# Fitting a minibinder to an SH3 domain-binding glutamic acid-rich-like protein

The surface this binder covers is built mainly from two helical stretches and a nearby loop. One stretch displays a tyrosine among asparagine and glutamine side chains, while the other offers a methionine and several acidic residues. They belong to our target, the SH3 domain-binding glutamic acid-rich-like protein from Digenea.

Target sequence: MVQTVLSSDLAISKQNCSPMCDLRLFVSSISGNPAVKNKQQYVINLLTALKISFKTEDISQDEGAKKFMCDSLRALGKNAVAPQLFFGDEYIGGYDELMEANENEALSDFLRVPIDRTPVSFGAA

The starting minibinder, 86 residues long: GSALDAVEDLLNNDIPPSANIPIYDLAFKLKKAMKAGGDDAKKKIKAIKKALKPATEDLIKEGEKDPDKYKDVIKKAKDLLKEINK

Predicted complex (target, then binder):
């Protein structure tokens, strides 16, 4: 049971960074947009349920992380809106790209990490 | 409105995080199926709506644990159930 981490705003609680933690999830812990907050929490819950190690970068509290995410996405012509996933310094995608990869059963390739595919994930599938 | 419009409206609100994965997964599948169209898509949409009903009911149940916080979300979830049953 790993999905029940709650706070008054955004639950950013589970990061298990192995000796080399290349997968980075950029979030904003202070957001006035419920859709952004919900999508961030969905990504955290999904990665946690799949036992994927990742590091969380909070752009509301880390000016360097905010600048890095914004500069990277601007260079790609994309809006700098959390959540966003990077592998090291390489942009791999945001919420929509993650959802498409998950639907196509391509999460391991998308996230560049091995995943133990259990028969049932959280969700209707 | 449609069931897709209703679920997207719901997800623009602060929903209970413990109930979010099934709703998000089904909303994504519904959007894809509606874009695809055709007879196969109609079967998928029917199956997705069938699964969306209990997922939405679970969201309401979780929201009712803190009804002051989730009052608007519970209303929108009930609107979604109405759309699913059309």
């Amino acid at each position: 049971m790993v999905q029940t981490v709650l706070s008054s705003d955004l639950a950013i609680s589970k990061q298990n960074c192995s000796p080399m933690c290349d997968l980075r999830l950029f979030v904003s812990s202070i957001s006035g947009n419920p859709a952004v907050k919900n999508k961030q929490q969905y990504v955290i819950n999904l990665l946690t349920a799949l036992k994927i190690s990742f590091k969380t970068e909070d752009i509301s509290q880390d000016e360097g992380a905010k600048k890095f995410m914004c500069d990277s996405l601007r260079a790609l012509g994309k809006n700098a809106v959390a959540p966003q996933l990077f592998f090291g310094d390489e942009y791999i995608g945001g919420y929509d790209e993650l959802m498409e990869a998950n639907e196509n059963e391509a999460l391991s390739d998308f996230l560049r990490v091995p995943i133990d595919r259990t028969p049932v994930s959280f969700g209707a599938a | 409105g449609s069931a897709l419009d209703a679920v997207e409206d719901l997800l623009n609100n602060d929903i209970p995080p413990s109930a979010n994965i099934p709703i998000y997964d089904l909303a994504f599948k519904l959007k894809k199926a509606m874009k695809a169209g055709g007879d196969d898509a109609k079967k998928k949409i029917k199956a997705i709506k069938k699964a969306l009903k209990p997922a939405t009911e679970d969201l309401i149940k979780e929201g009712e644990k803190d009804p002051d916080k989730y009052k608007d979300v519970i209303k929108k979830a009930k609107d979604l159930l109405k759309e699913i049953n059309k």

The binder meets this surface with the end of helix 1, the following loop and helix 2. Each trial mutates the current lead, the best design so far, and is judged against it. All structures and effects on binding here are computed predictions, not laboratory measurements.

## Trial 1: I21V/P22D

In binder helix 2, I21 rests against target Y42, N45 and F122, while P22 grazes target G123. When introduced into this binder, I21V/P22D is predicted to impair binding. The variant has no reliable placement, so contacts cannot explain the loss.

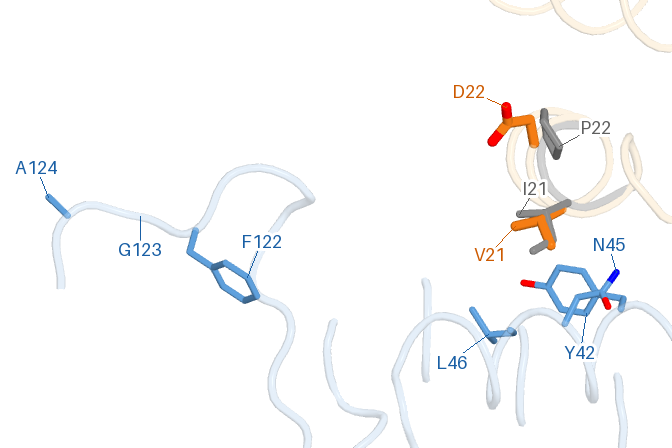
I21V/P22D near target Y42, N45, F122 and G123, with old side chains gray, new ones orange and target residues blue. These views use one predicted model apiece and draw its polar contacts as dashes; the text counts only contacts that most of the models share.

## Trial 2: D14E/S18A/D25P

Binder loop residue D14 forms a salt bridge with target K37. In helix 2, S18 has no steady partner, and D25 hydrogen-bonds to target Y42. The trio is a predicted improvement for binding and becomes the current lead.

E14 only brushes the target, but P25 packs against target Y42 and M99, and binder I15 gains a backbone hydrogen bond to target N38. Proline's nonpolar ring may suit this patch, though its contribution is not isolated.

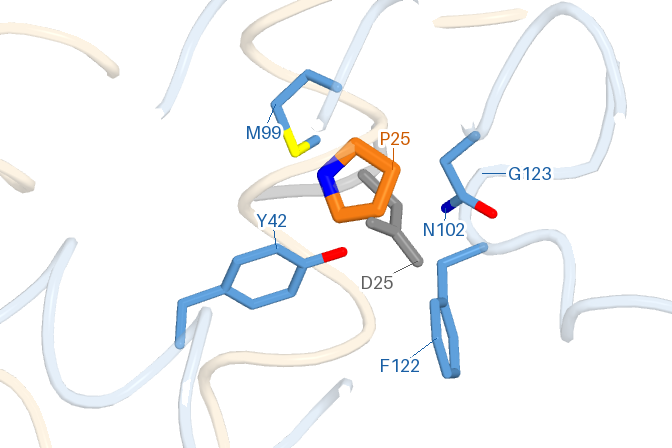
D25P beside target Y42, M99 and F122.

## Trial 3: P17N/P25W/L26H

In helix 2, P17 lies against target Q41 and makes a backbone hydrogen bond to N45. Binder P25 covers target Y42 and M99, while L26 has no steady contact. The model says these mutations greatly weaken the interface. No dependable pose emerges; losing two rigid prolines or adding a bulky tryptophan could be responsible.

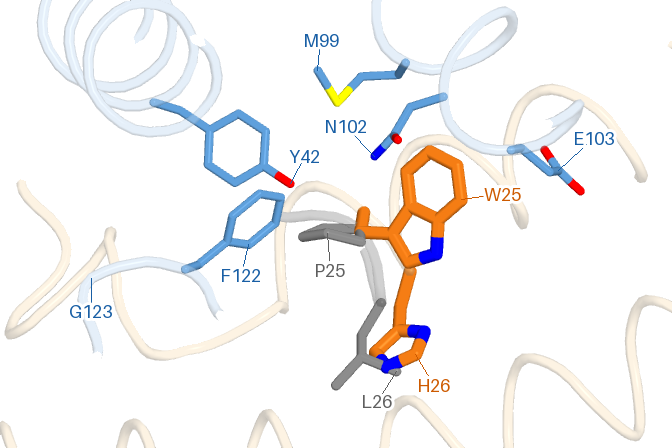
P25W/L26H near target Y42, M99 and E103.

## Trial 4: L11I/P25D/K32R

L11, in helix 1, bonds through its backbone to target N38. In helix 2, P25 touches target Y42 and M99, and K32 pairs with target E100 and E103. Should these mutations be made, recognition of the target is expected to deteriorate.

I11 keeps the backbone bond. D25 regains its hydrogen bond to target Y42 but leaves M99, and R32 retains only the salt bridge to target E100. These losses may outweigh the contacts gained.

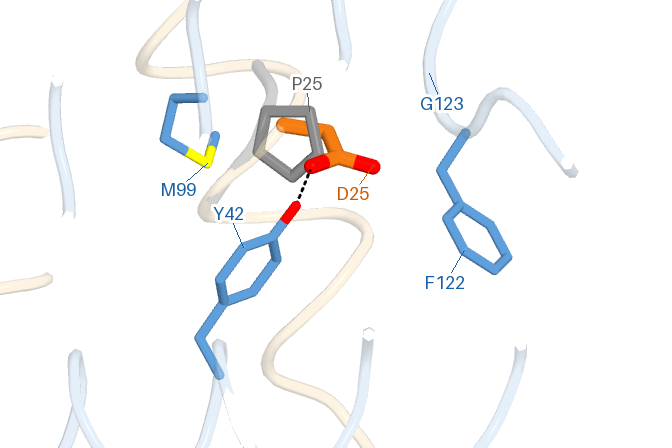
P25D beside target Y42, M99 and F122.

## Trial 5: N13Q/Y24F/F28V

Loop residue N13 makes a backbone bond to target N38. In helix 2, Y24 nestles among target N38, Y42 and Y95, and F28 covers target M99 and E100. When introduced, this combination sharply impairs predicted binding.

The binder docks differently, with Q13 bonding to target N45, F24 reaching target L46 and A49, and V28 meeting target N102. Trimming both aromatic side chains may undermine the original fit.

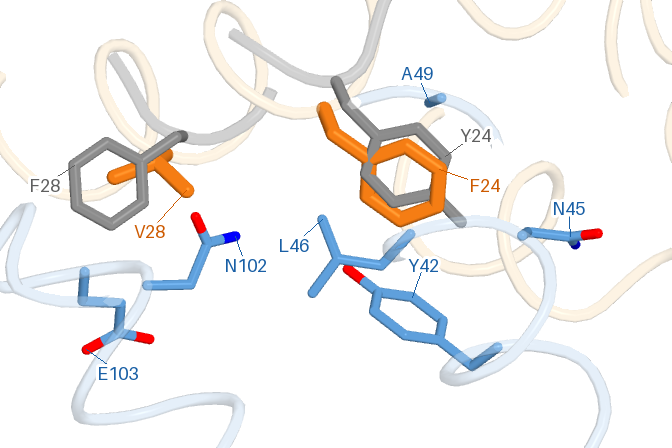
Y24F/F28V near target Y42, L46, A49 and N102, with the old binder laid onto the new pose.

## Trial 6: N12D/I21D/Y24F

N12, in helix 1, skims target P34 and A35. Binder I21 and Y24 both lean on target Y42 and its neighbors. Together, the mutations are a setback for modelled binding.

D12 stays peripheral and F24 keeps the tyrosine's partners, but D21 hardly reaches target Y42. Replacing nonpolar packing with a charge at position 21 is the likeliest cost.

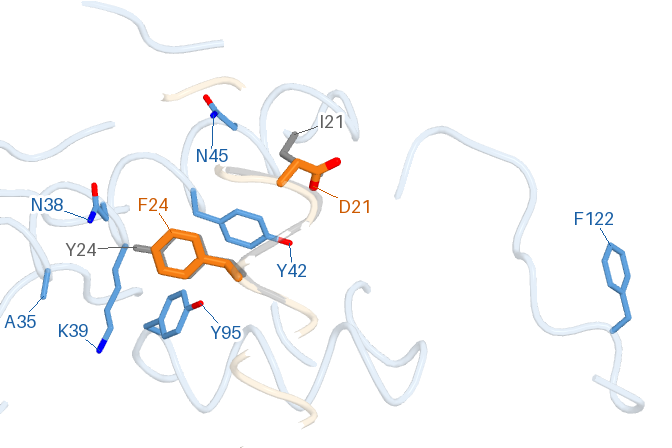
I21D/Y24F among target N38, Y42, Y95 and F122.

## Trial 7: L11I/N12L/P17K

Binder L11 and P17 make backbone bonds to target N38 and N45, respectively, while N12 lightly touches target P34 and A35. The model says this set weakens the interface severely. It cannot place the binder with confidence, leaving the cause open.

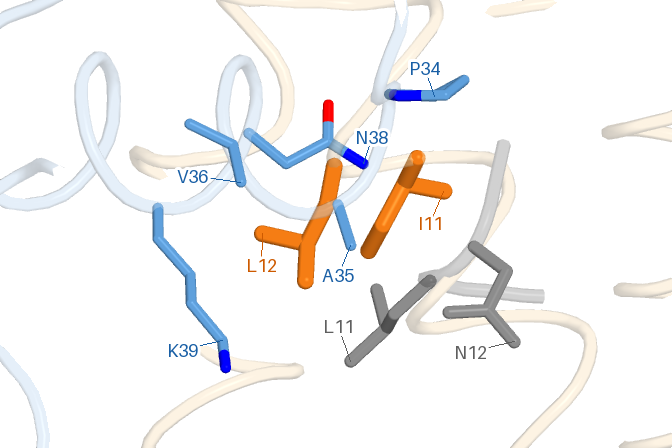
L11I/N12L near target P34, A35 and N38, with the variant laid onto the earlier pose.

## Trial 8: I21S/P25V/K29R

Along helix 2, I21 and P25 share target Y42, and K29 rests on target A125. With these mutations, recognition is predicted to deteriorate badly.

The binder shifts: S21 and R29 merely graze target A49 and F122, respectively, and V25 loses steady contact. Two hydrogen bonds to target N45 and a salt bridge to E103 disappear. Small, polar serine may be too little to hold the helix in place.

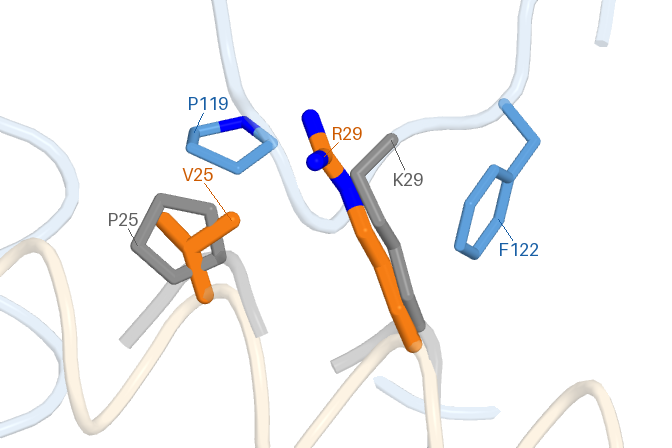
P25V/K29R near target P119 and F122, with the old binder laid onto the new pose.

## Trial 9: Y24F/P25D/F28I

Binder Y24, P25 and F28 together span target N38, Y42, Y95, M99 and E100. When introduced, these mutations are predicted to impair binding greatly. With no trustworthy pose, disrupted packing along this strip is only a guess.

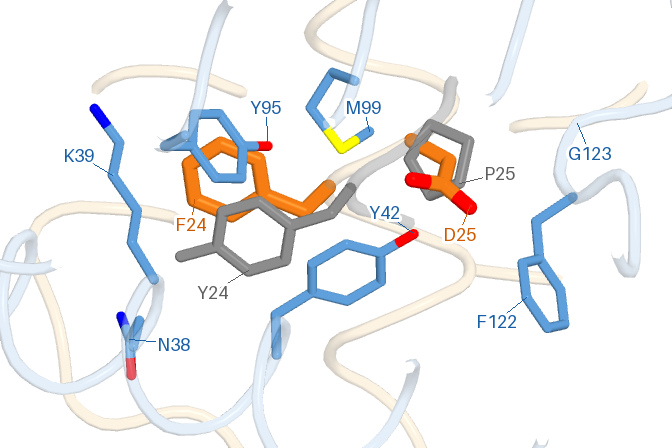
Y24F/P25D near target Y42, Y95 and M99, with the variant laid onto the earlier pose.

## Trial 10: N13Q/Y24F

Binder N13 bonds to target N38, and Y24 sits against target N38, Y42 and Y95. This pair is a predicted setback for binding.

As in trial 5, the binder relocates, with Q13 bonding to target N45 and F24 reaching target L46 and A49. That rearrangement therefore does not require F28V, which probably deepens the loss in trial 5.

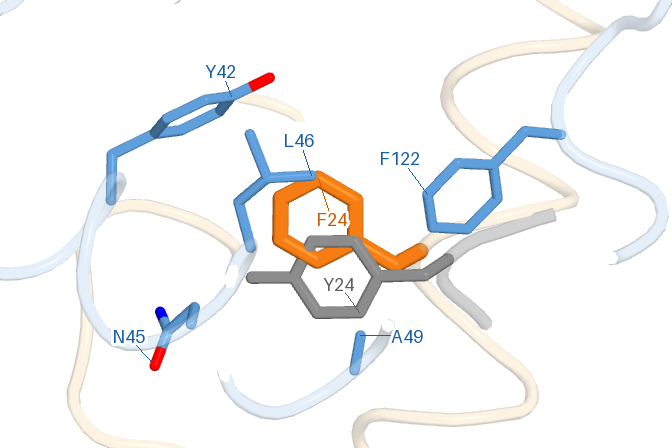
Y24F near target Y42, L46, A49 and F122, with the old binder laid onto the new pose.

## Trial 11: Y24F/D40A

Binder Y24 contacts target N38, Y42 and Y95, whereas D40, in binder helix 3, has no steady target partner. The model says the pair greatly weakens the interface.

In a different pose, F24 touches only target Y42 and L46. The tyrosine hydroxyl may help orient this particular lead, though an indirect effect of D40A remains possible.

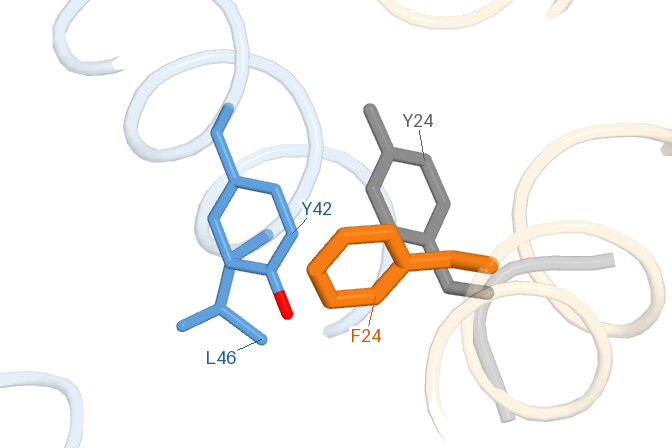
Y24F beside target Y42 and L46, with the old binder laid onto the new pose.

## Trial 12: N12Y/N13I

Binder N12 brushes target P34 and A35, and N13 makes its backbone bond to target N38. Should both change, recognition is expected to deteriorate.

The binder again sits differently, with Y12 against target N38 and Y42, and I13 bonding to target N45. The new ring may compete for the spot that binder Y24 normally fills.

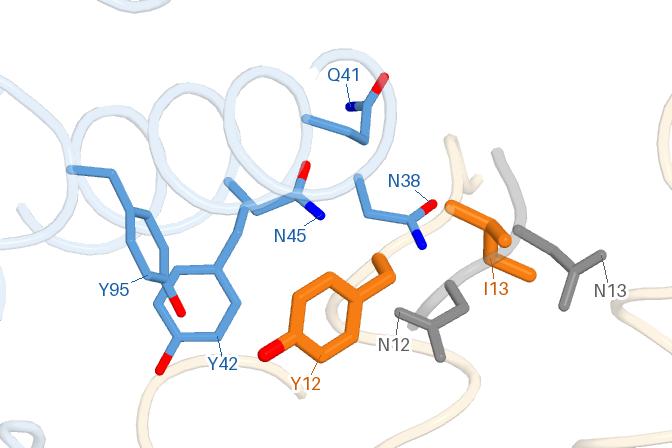
N12Y/N13I near target N38, Y42 and N45, with the old binder laid onto the new pose.

## Trial 13: E14F/K29E

Loop residue E14 skims target P34, K37 and N38, while binder K29 touches target A125. When introduced, E14F/K29E severely impairs modelled binding. No reliable pose results, although repulsion between the new glutamate and nearby target E103 is plausible.

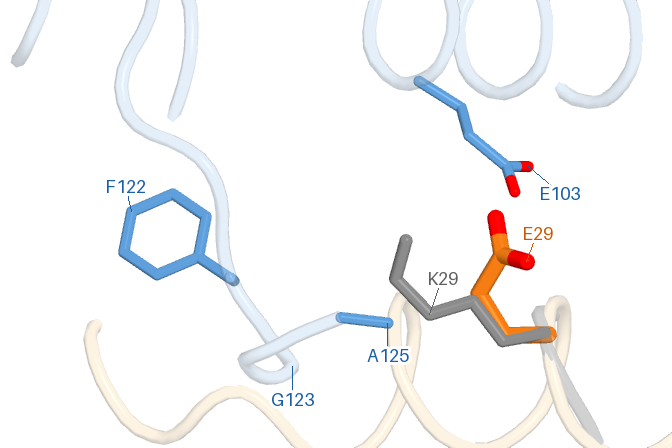
K29E near target E103 and A125, with the variant laid onto the earlier pose.

## Trial 14: L11E/N13T/F28M

Binder L11 and N13 both make backbone bonds to target N38, and F28 covers target M99 and E100. This trio is a large predicted setback for binding.

All those contacts survive, and binder Y24 even gains a hydrogen bond to target N38. The contacts do not explain the result.

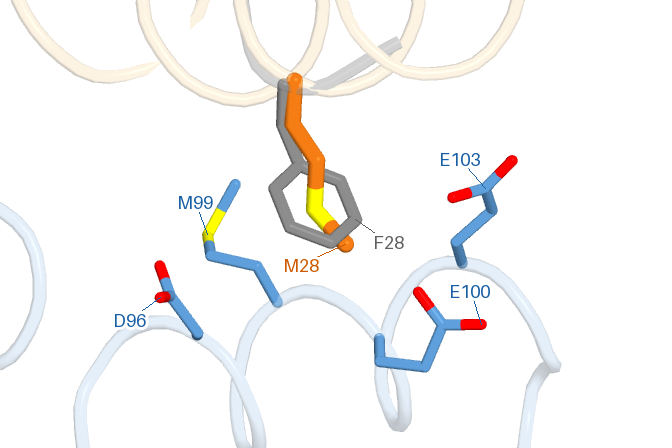
F28M beside target M99, E100 and E103.

## Trial 15: E14D/P17A

Binder E14 lightly touches target P34, K37 and N38, while P17 engages target Q41 and N45. The model says these mutations weaken the interface sharply.

D14 makes the same glancing contacts, but A17 loses its grip and binder I15 loses its backbone bond to target N38. Proline probably helps shape the junction between the loop and helix 2.

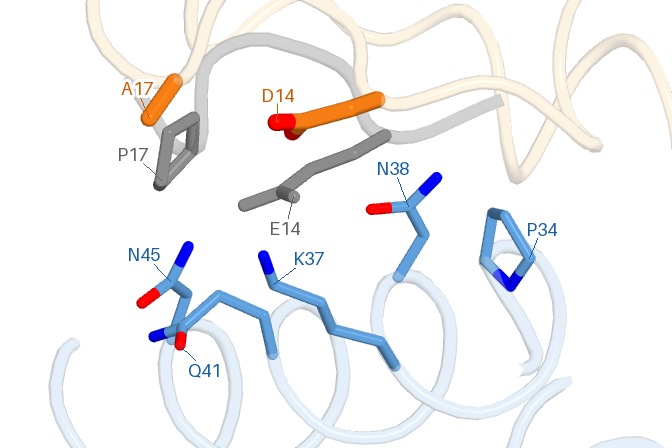
E14D/P17A near target K37, N38, Q41 and N45.

## Trial 16: N13W/I15Y/K32Y

Binder N13 and I15 hold target N38 through their backbones, and K32 bridges target E100 and E103. With these mutations, recognition is predicted to deteriorate greatly. The placement is uncertain; bulky rings might distort the loop, and tyrosine cannot replace lysine's charge.

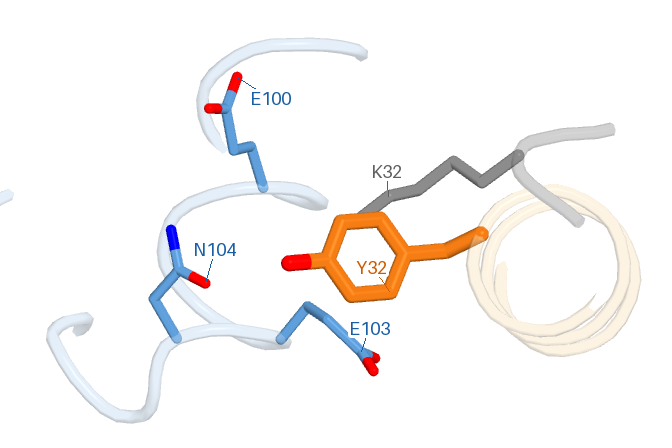
K32Y beside target E100, E103 and N104.

## Trial 17: N13V/N20M

Binder N13 bonds to target N38. N20, in helix 2, touches target Y42 and hydrogen-bonds to N45. When introduced, N13V/N20M improves predicted binding, making this the current lead.

V13 preserves the backbone bond, M20 spreads across target N38, Q41 and Y42, and binder I15 gains packing against target N38. Methionine's flexible, nonpolar chain may more than repay the lost hydrogen bond, though V13 could also contribute.

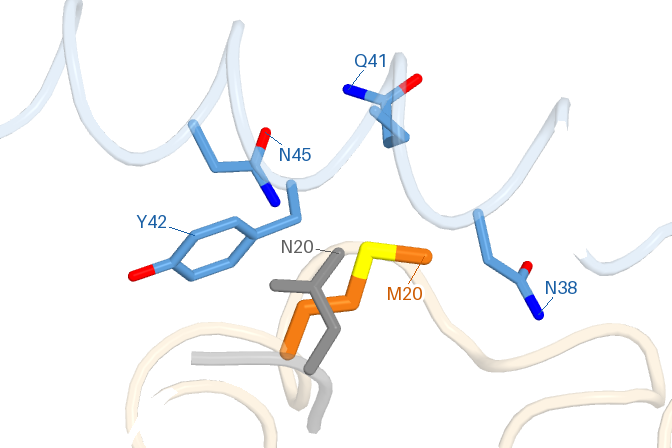
N20M among target N38, Q41, Y42 and N45.

## Trial 18: S2G/I21L/Y24F

S2, in helix 1, has no steady target contact. Binder I21 now rests on target Y42 and N45, and Y24 on target N38, Y42 and Y95. This set is a predicted improvement for binding and is carried forward.

G2 makes no steady contact, L21 adds target L46 and F122, and F24 keeps the tyrosine's partners. Leucine's shape may fill this patch better. Y24F appears in several earlier losses, so its acceptance here may depend on packing by binder M20 and L21.

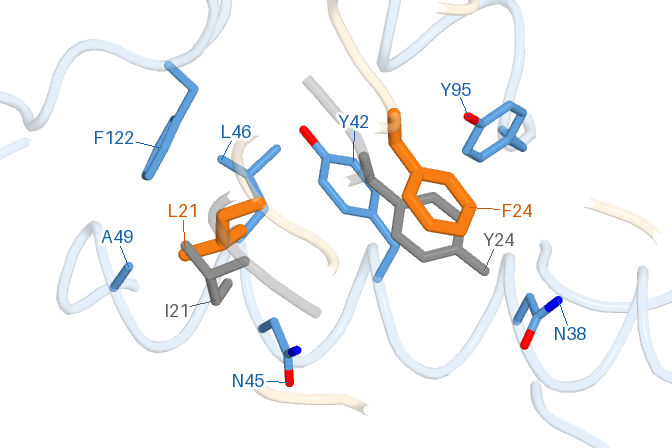
I21L/Y24F among target N38, Y42, L46, Y95 and F122.

## The resulting design

The best design comes from trial 18 and carries S2G/N13V/D14E/S18A/N20M/I21L/Y24F/D25P. Its interface is modelled with confidence, and its predicted binding is far better than the starting design's.

Final sequence: GGALDAVEDLLNVEIPPAAMLPIFPLAFKLKKAMKAGGDDAKKKIKAIKKALKPATEDLIKEGEKDPDKYKDVIKKAKDLLKEINK

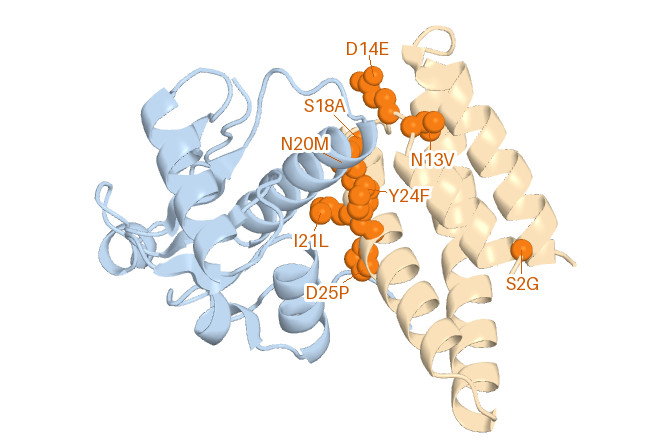
The final complex, with the target pale blue, the binder pale orange and side chains that differ from the start as orange spheres.

## What this target wants from a binder

The predictions favor nonpolar packing around target Y42: a flexible methionine at binder position 20, leucine at 21, an aromatic ring at 24 and proline at 25. Phenylalanine at 28 extends that surface over target M99 and E100. Because the mutations come in groups, these individual preferences are inferences.

Polar contacts flank this core. At one end, the backbones of binder residues 11, 13 and 15 bond to target N38, and a proline at 17 engages target Q41 and N45. At the other, lysines at binder positions 29 and 32 complement the target's acidic E100 and E103.

The predictions disfavor designs that replace binder P17 or F28, put a smaller or polar residue at 21, crowd positions 12 to 15 with aromatic rings, or remove the positive charge at 29 or 32. Phenylalanine at 24 is favored only in a design that also has M20 and L21, so it is best chosen together with its neighbors.